The target is a DUF2513 domain-containing protein from Chromobacterium, and the sequence used may be just one domain of it.

Target sequence: MRRSKTVIKAMLQGIVKADGGNEKEVRTFIAEKTGAGTEEQDFHFALLEEAGFLSSRADGGPMRLAMGVTYTLTWKGHDLLDDLEASPLF

The site combines a helical face, bearing acidic D42, E49 and E50 beside F43, F45 and A46, with a largely nonpolar loop running from A58 to V69. A 93-residue minibinder meets it mainly through its second helix.

Starting binder sequence: HERLTPEEAERYLAMFTATWSGAVAKLRASIERLEPDDDAKRLILRQRTRMALKQYVAGMDALVEYGGISPEEGRRRKDAARAIAGRLLERLR

Backbone model:
Amino acid sequence: MRRSKTVIKAMLQGIVKADGGNEKEVRTFIAEKTGAGTEEQDFHFALLEEAGFLSSRADGGPMRLAMGVTYTLTWKGHDLLDDLEASPLF
Amino acid sequence: HERLTPEEAERYLAMFTATWSGAVAKLRASIERLEPDDDAKRLILRQRTRMALKQYVAGMDALVEYGGISPEEGRRRKDAARAIAGRLLERLR
């Protein structure tokens, strides 16, 4: 499986747009923009988090019981998004 | 913020523990089937391991905050989980 700048751009954009970086909203945005499936999305989340472009956080409050995930961009992630948005091809 | 009843605390602890144990079992099975040169799957499995740990740790922290378990019990459970995750991540290097 190879990196896709199209998926990466949609992922970073989705994190900025989603309310609090909510994982469900981010994944929906990626799928709608790119058609990428779950495994391709998982690959890119893992790649970008290990490279320091995004962080994930677990929500574990008793009131919700939902094991929710939220994403945020790091400084490097914002820089990468800016670069990708400046490119006429992505 | 509100405190948990003993019944609520028991239910949440059971849920977090079952979820963690199930995730660990699935990760162990996936690692056993992992091809040595499948770097993409190895990366995905490392991330799943870290996320499963984060979710369990967040659950233990919530239980401590709302009085469902003692801070000492929360620490013991988190440390045990971190040890398991560490061994899984070592296999996934």

All structures are models, and the binding effects estimated from them have not been tested by experiment. Edits always refer to the binder. Each mutant is built on and compared with the reference, the best design up to that point.

## Mutant 1: L43A/Q55D

Binder L43 packs against target F43, A46, L47 and E50, while Q55 touches target A58 and M67 and hydrogen-bonds to the M67 backbone. The pair is predicted to be highly damaging. No reliable binding pose emerges. Lost nonpolar bulk and added negative charge near an acidic site are both plausible causes.

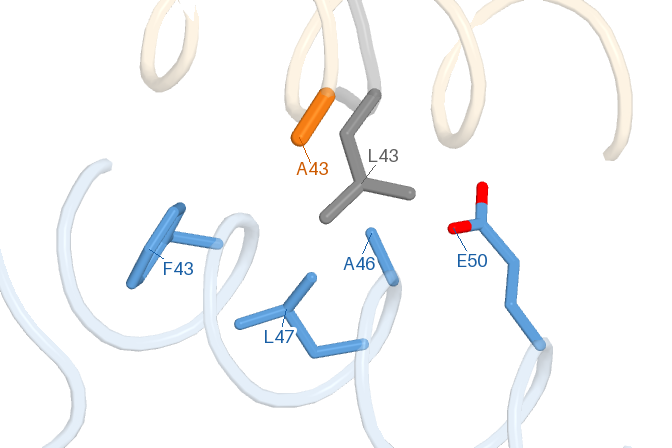
L43A beside target F43, A46, L47 and E50, with the old side chain gray, the new one orange and target residues blue. Each close-up shows one of several predicted models, with close polar atoms joined by dashes; the discussion ignores those that don't recur across predictions.

## Mutant 2: K54A/G59Q

Binder K54 forms a salt bridge with target E49 and hydrogen bonds with S56, whereas G59 has no consistent partner. This mutant is expected to be a weaker binder. Its placement is uncertain. Alanine cannot supply lysine's polar bonds, though the glutamine may also contribute.

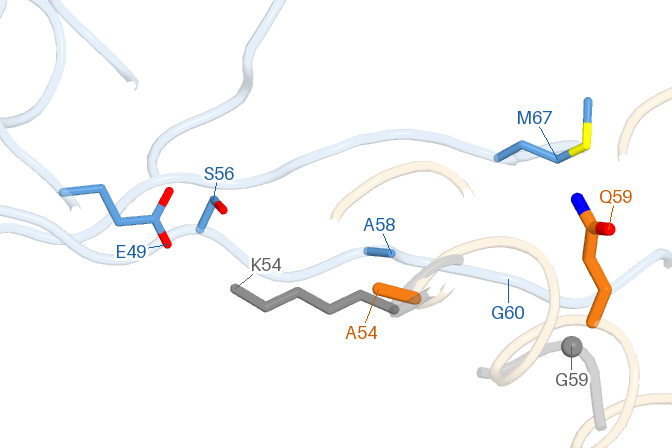
K54A/G59Q with target E49, S56, A58, G60 and M67.

## Mutant 3: F16H

Binder F16, on the first helix, only grazes target M67. The edit is predicted to be beneficial. Histidine lies against target L65 and hydrogen-bonds to its backbone, probably helping because it keeps a flat ring while adding a polar group that can engage the loop. F16H enters the reference.

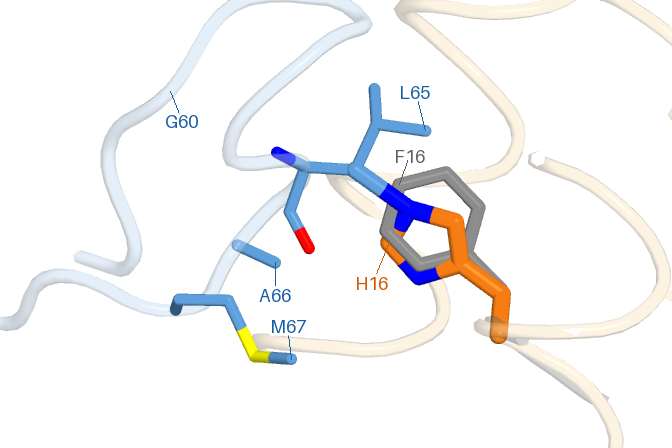
F16H with target G60, L65, A66 and M67.

## Mutant 4: L4V/R50Y

Binder L4, in a loop, rests on target P62, and R50 pairs with target E50. The combination is predicted to be strongly deleterious. Valine still reaches P62, but tyrosine finds no stable partner. The lost charge pair is the likelier cause, and new contacts from binder K41 and I44 to target E39 do not compensate.

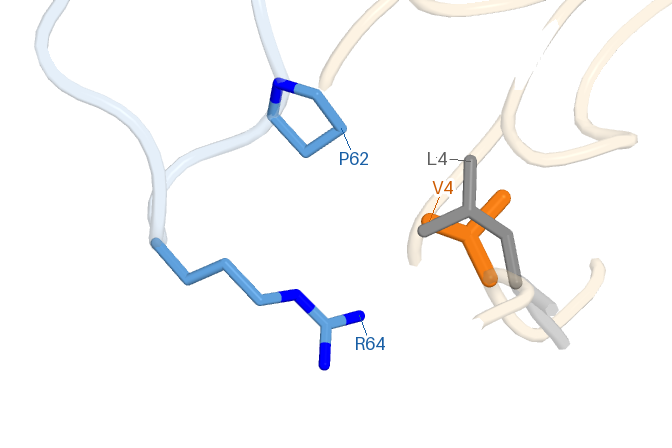
L4V with target P62 and R64.

## Mutant 5: L43A/K54A

Binder L43 covers the patch around target F43, and K54 bonds to target E49 and S56. Replacing both is predicted to be very harmful. The alanines merely brush target A46 and A58, respectively. They appear too short to maintain either contact, but their shares of the loss cannot be separated.

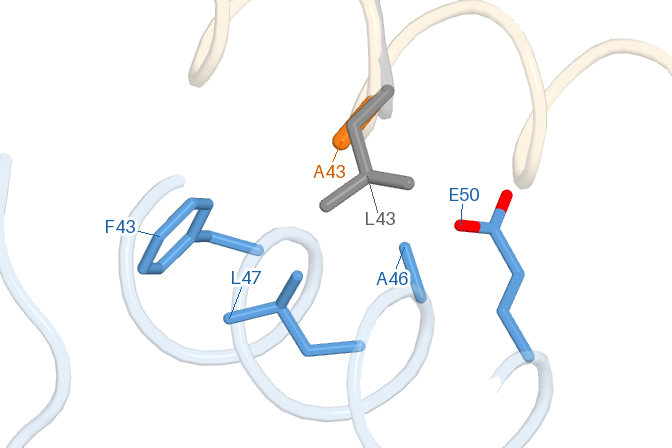
L43A with target F43, A46, L47 and E50.

## Mutant 6: M51K/Q55K

Binder M51 lies against target V69, and Q55 now touches only target A58. Together the edits are predicted to be advantageous. K51 retains V69 and forms a salt bridge with target E23, despite the nearby positive R27, while K55 settles on target A66 and G68. The first helix also gains loop contacts: M15 with target R64, H16 with the P62 backbone, and T19 with L65. Added positive charge or a better-seated loop could explain the gain. Both edits are carried forward.

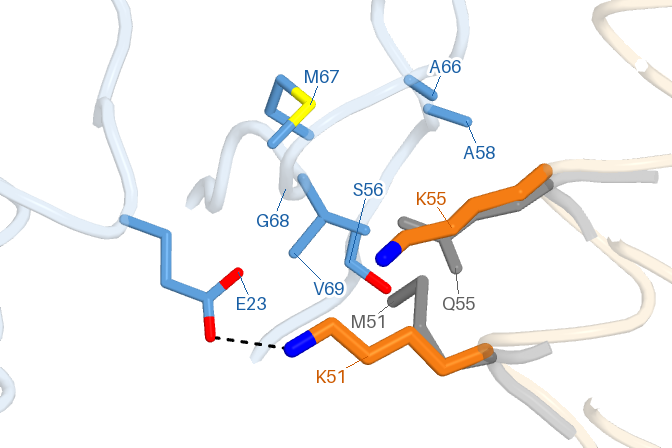
M51K/Q55K with target E23, A58, A66, G68 and V69.

## Mutant 7: A58M/Y66F

Binder A58 sits against the target's own A58, and binder Y66 against target P62. A much weaker binder is expected. The model cannot place it with confidence. Methionine may crowd a close approach to the loop, although loss of the tyrosine hydroxyl could matter too.

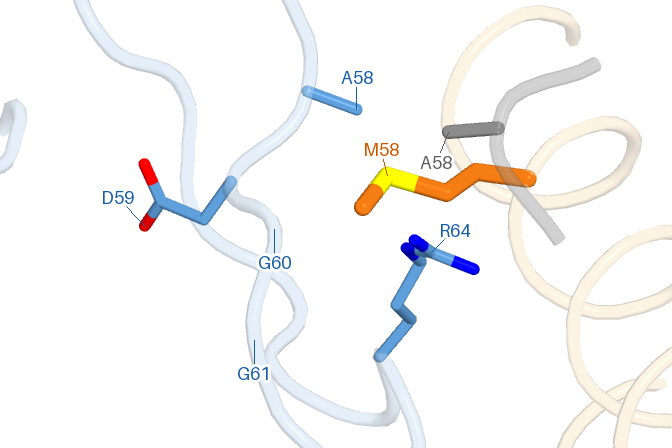
A58M with target A58, D59, G60, G61 and R64.

## Mutant 8: Y12F/R50Y

Binder Y12 contacts target P62 and M63, and R50 is paired with target E50. These edits are predicted to be harmful. F12 shifts to target M63 and L65, and Y50 again lacks a lasting contact. Binder K41 gains a salt bridge to target E39, but binder H16, T19 and K55 each lose a loop contact. Both R50Y mutants fare poorly, which suggests a role for the arginine without isolating it.

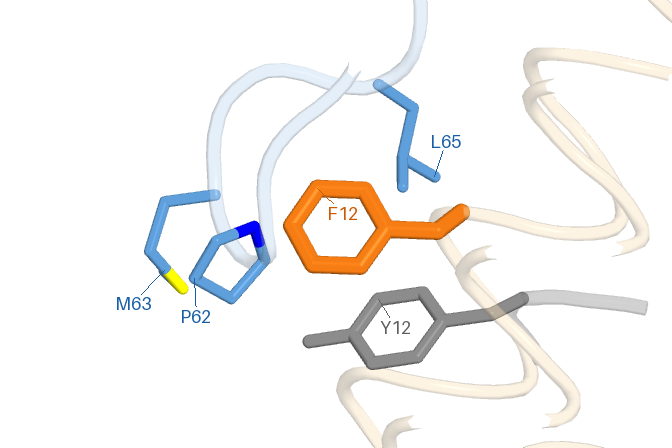
Y12F with target P62, M63 and L65.

## Mutant 9: Q47L

In the current reference, binder Q47 touches only target A46. The substitution is predicted to be helpful. Leucine spans target D42, F45 and A46, so a nonpolar side chain probably fills this spot better than an amide. Nearby, binder I44 gains target E39, and R50 adds a salt bridge to target E49 and packing against E50. The reference now includes Q47L.

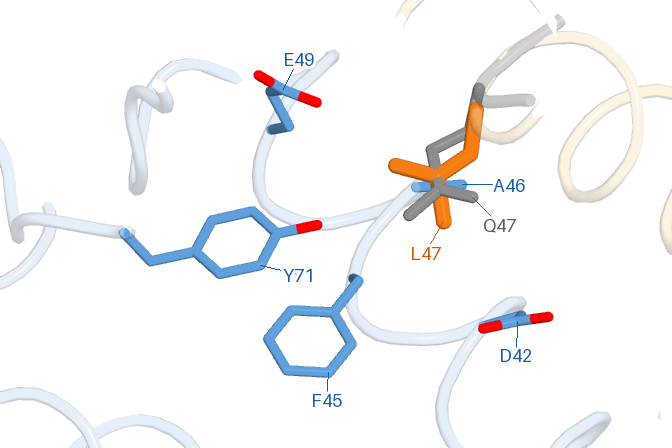
Q47L with target D42, F45, A46, E49 and Y71.

## Mutant 10: K51R/K55R

Binder K51 pairs with target E23 and rests on V69, while K55 lies over target A66 and G68. The double swap is predicted to be deleterious. Both arginines reach E23, with R51 also bonding to target Y71 and R55 to the target M67 backbone. However, binder K54 loses its salt bridge to target E49 and a hydrogen bond to S56. The new bonds may come at the expense of more valuable ones.

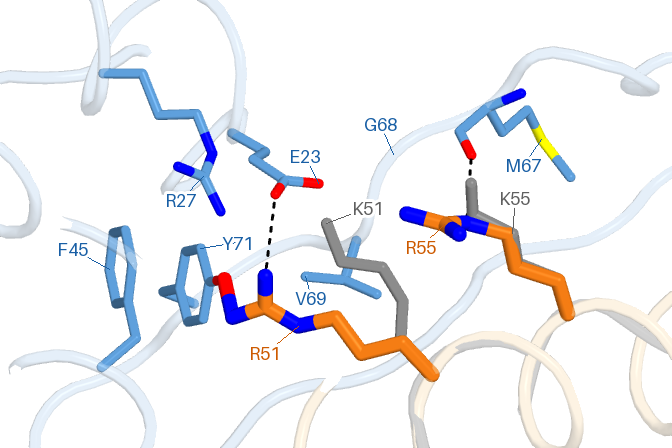
K51R/K55R with target E23, R27, M67, V69 and Y71.

## Mutant 11: L43R/R48V

Binder L43 occupies the patch around target F43, and R48 forms a salt bridge with target D42. The result is expected to be a far weaker binder. No dependable pose is found. Putting a charge on a mostly nonpolar patch and removing one beside an aspartate could each be responsible.

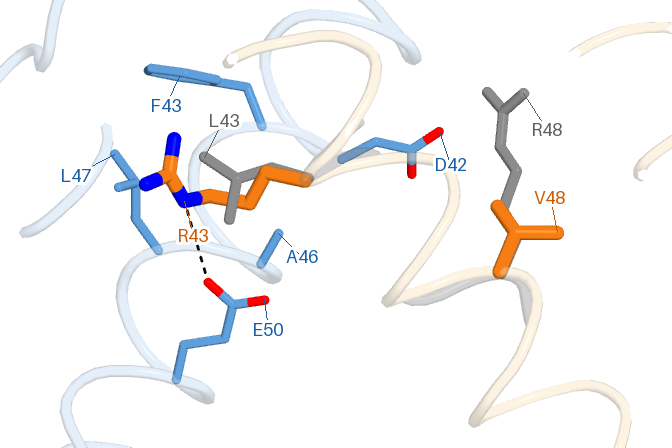
L43R/R48V with target D42, F43, A46, L47 and E50.

## Mutant 12: R46Q/R48K

Binder R46 and R48 form salt bridges with target E50 and D42, respectively. Changing both is predicted to be severely damaging. Q46 has no regular partner, K48 scarcely reaches D42, and binder R50 lets go of target E49 and E50. The charge network along the helix appears to unravel.

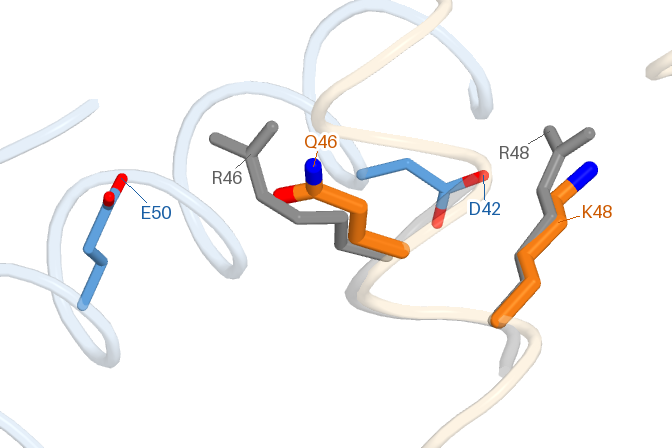
R46Q/R48K with target D42 and E50.

## Mutant 13: I44L

Binder I44 packs against target E39, D42 and F43. This conservative edit is predicted to be highly deleterious. The binder no longer adopts a well-defined pose. Since leucine matches isoleucine in size and character, the position of the branch may matter, though no contacts are available to confirm this.

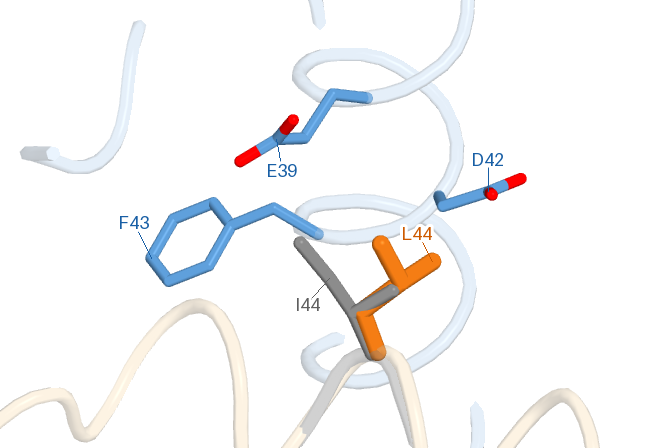
I44L laid onto the reference pose, with target E39, D42 and F43.

## Mutant 14: K54Y/K55Y

Binder K54 engages target E49 and S56, and K55 contacts target A66 and G68. The tyrosine pair is predicted to be very harmful. Y55 packs along target M67 to V69 and hydrogen-bonds to E23 and the M67 backbone, but Y54 only skims target S56 and A58. Binder H16 also leaves target L65. As in mutant 10, extra bonds at position 55 seem unable to offset the loss of those from K54.

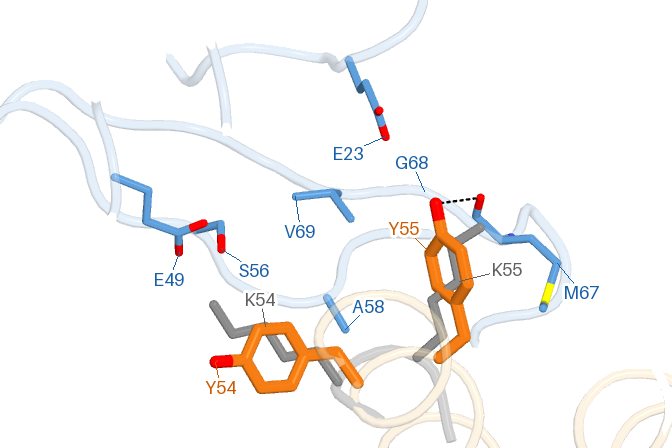
K54Y/K55Y with target E23, E49, S56, M67, G68 and V69.

## Mutant 15: K55S

Binder K55 rests on target A66 and G68 without a salt bridge. Serine is predicted to be tolerated, with little change, and the reference stands. It makes only faint contact with target A58 and A66, suggesting that lysine's packing and charge add little here.

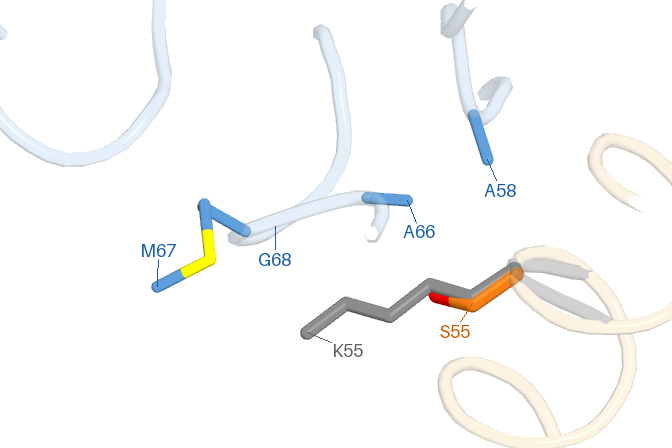
K55S with target A58, A66, M67 and G68.

## Mutant 16: R46Q

Binder R46 pairs with target E50. On its own, the edit is predicted to be strongly damaging. Glutamine makes no sustained contact, and binder R50 loses its salt bridge to target E49 and its packing against E50. R46 thus seems to support its neighbor as well as supply charge, and its loss could account for much of the decline in mutant 12.

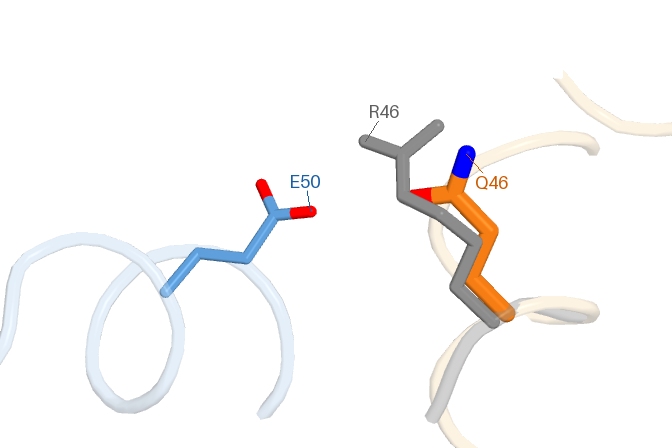
R46Q with target E50.

## Mutant 17: A40G

Binder A40 touches target F43. The effect is predicted to be neutral, so the edit is not kept. Glycine all but loses the contact, implying that this methyl group contributes little.

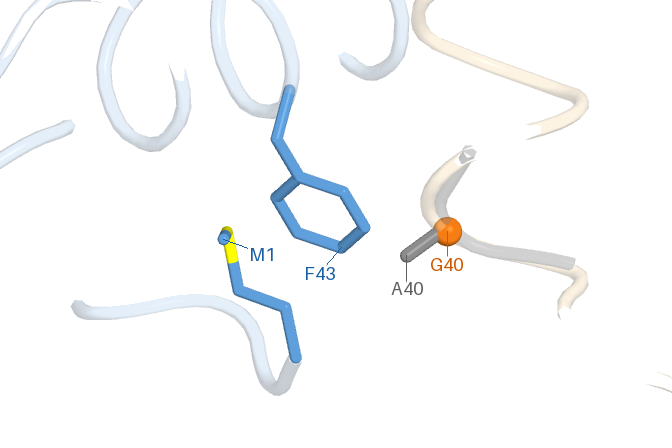
A40G with target M1 and F43.

## Mutant 18: K51I

Binder K51 pairs with target E23, packs against V69 and lies near R27. Isoleucine is predicted to be harmless but no better, leaving the reference unchanged. It keeps only V69, while binder H16 shifts from target L65 to M67 and K55 loses target G68. The salt bridge appears dispensable, perhaps because repulsion from R27 offsets it.

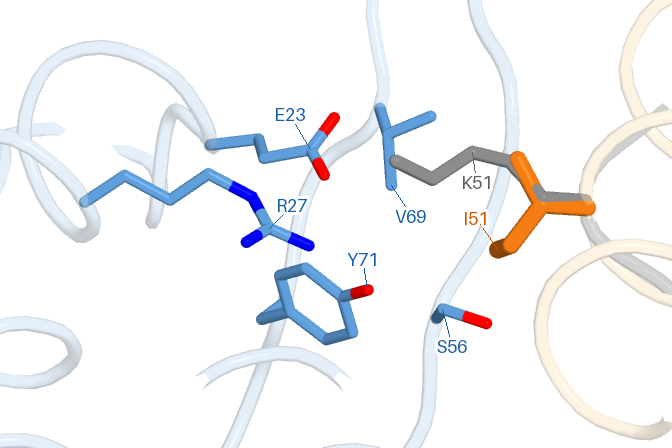
K51I with target E23, R27, S56, V69 and Y71.

## Mutant 19: K41E/L47I

Binder K41 lightly touches target E39, and binder L47 covers target D42, F45 and A46. This mutant is expected to be a much weaker binder. Its pose is unresolved. Glutamate may repel E39, or isoleucine may fit less well than leucine.

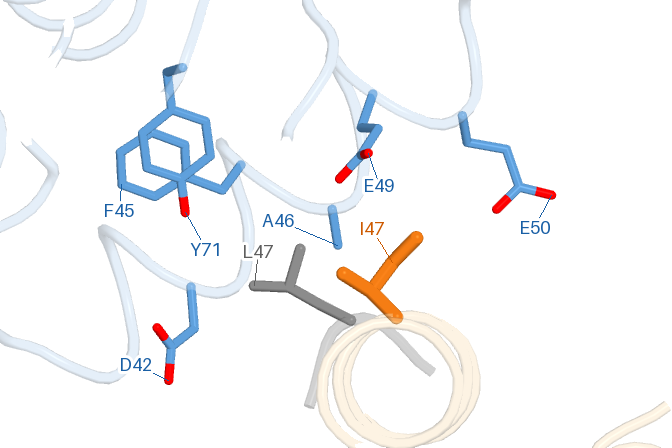
L47I with target D42, F45, A46, E49, E50 and Y71.

## The final design

The best design overall is mutant 9, which carries F16H/Q47L/M51K/Q55K. It has a confidently modeled interface and is predicted to be a much stronger binder than the starting design.

Final binder sequence: HERLTPEEAERYLAMHTATWSGAVAKLRASIERLEPDDDAKRLILRLRTRKALKKYVAGMDALVEYGGISPEEGRRRKDAARAIAGRLLERLR

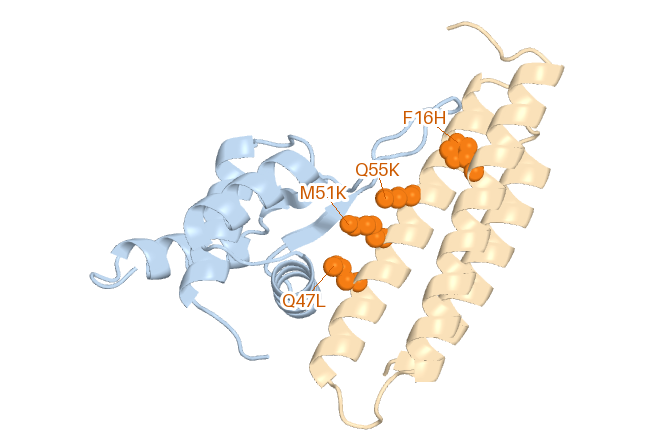
The final complex, with the target pale blue, the binder pale orange and side chains that differ from the start as orange spheres.

## What the target wants

The predictions favor a nonpolar strip on the binder's second helix, flanked by positive charges. Binder L43, I44 and L47 cover the surface around target F43, F45 and A46. Single edits support isoleucine over leucine at 44 and leucine over glutamine at 47, while the case for L43 rests on paired edits.

Among the charges, the evidence is clearest for binder R46 opposite target E50. Paired edits also favor keeping binder R48 for target D42, R50 for target E49 and E50, and K54 for target E49 and S56. Along the target loop, the models prefer histidine to phenylalanine at binder position 16 and, more tentatively, a small residue at 58 and tyrosines at 12 and 66.

Binder positions 40, 51 and 55 allow some freedom, accepting glycine, isoleucine and serine, respectively. The predictions argue against shrinking or reshaping the nonpolar strip, neutralizing the charges around it, or gaining peripheral bonds at the expense of K54. Less certainly, they also disfavor acidic residues at 41 and 55.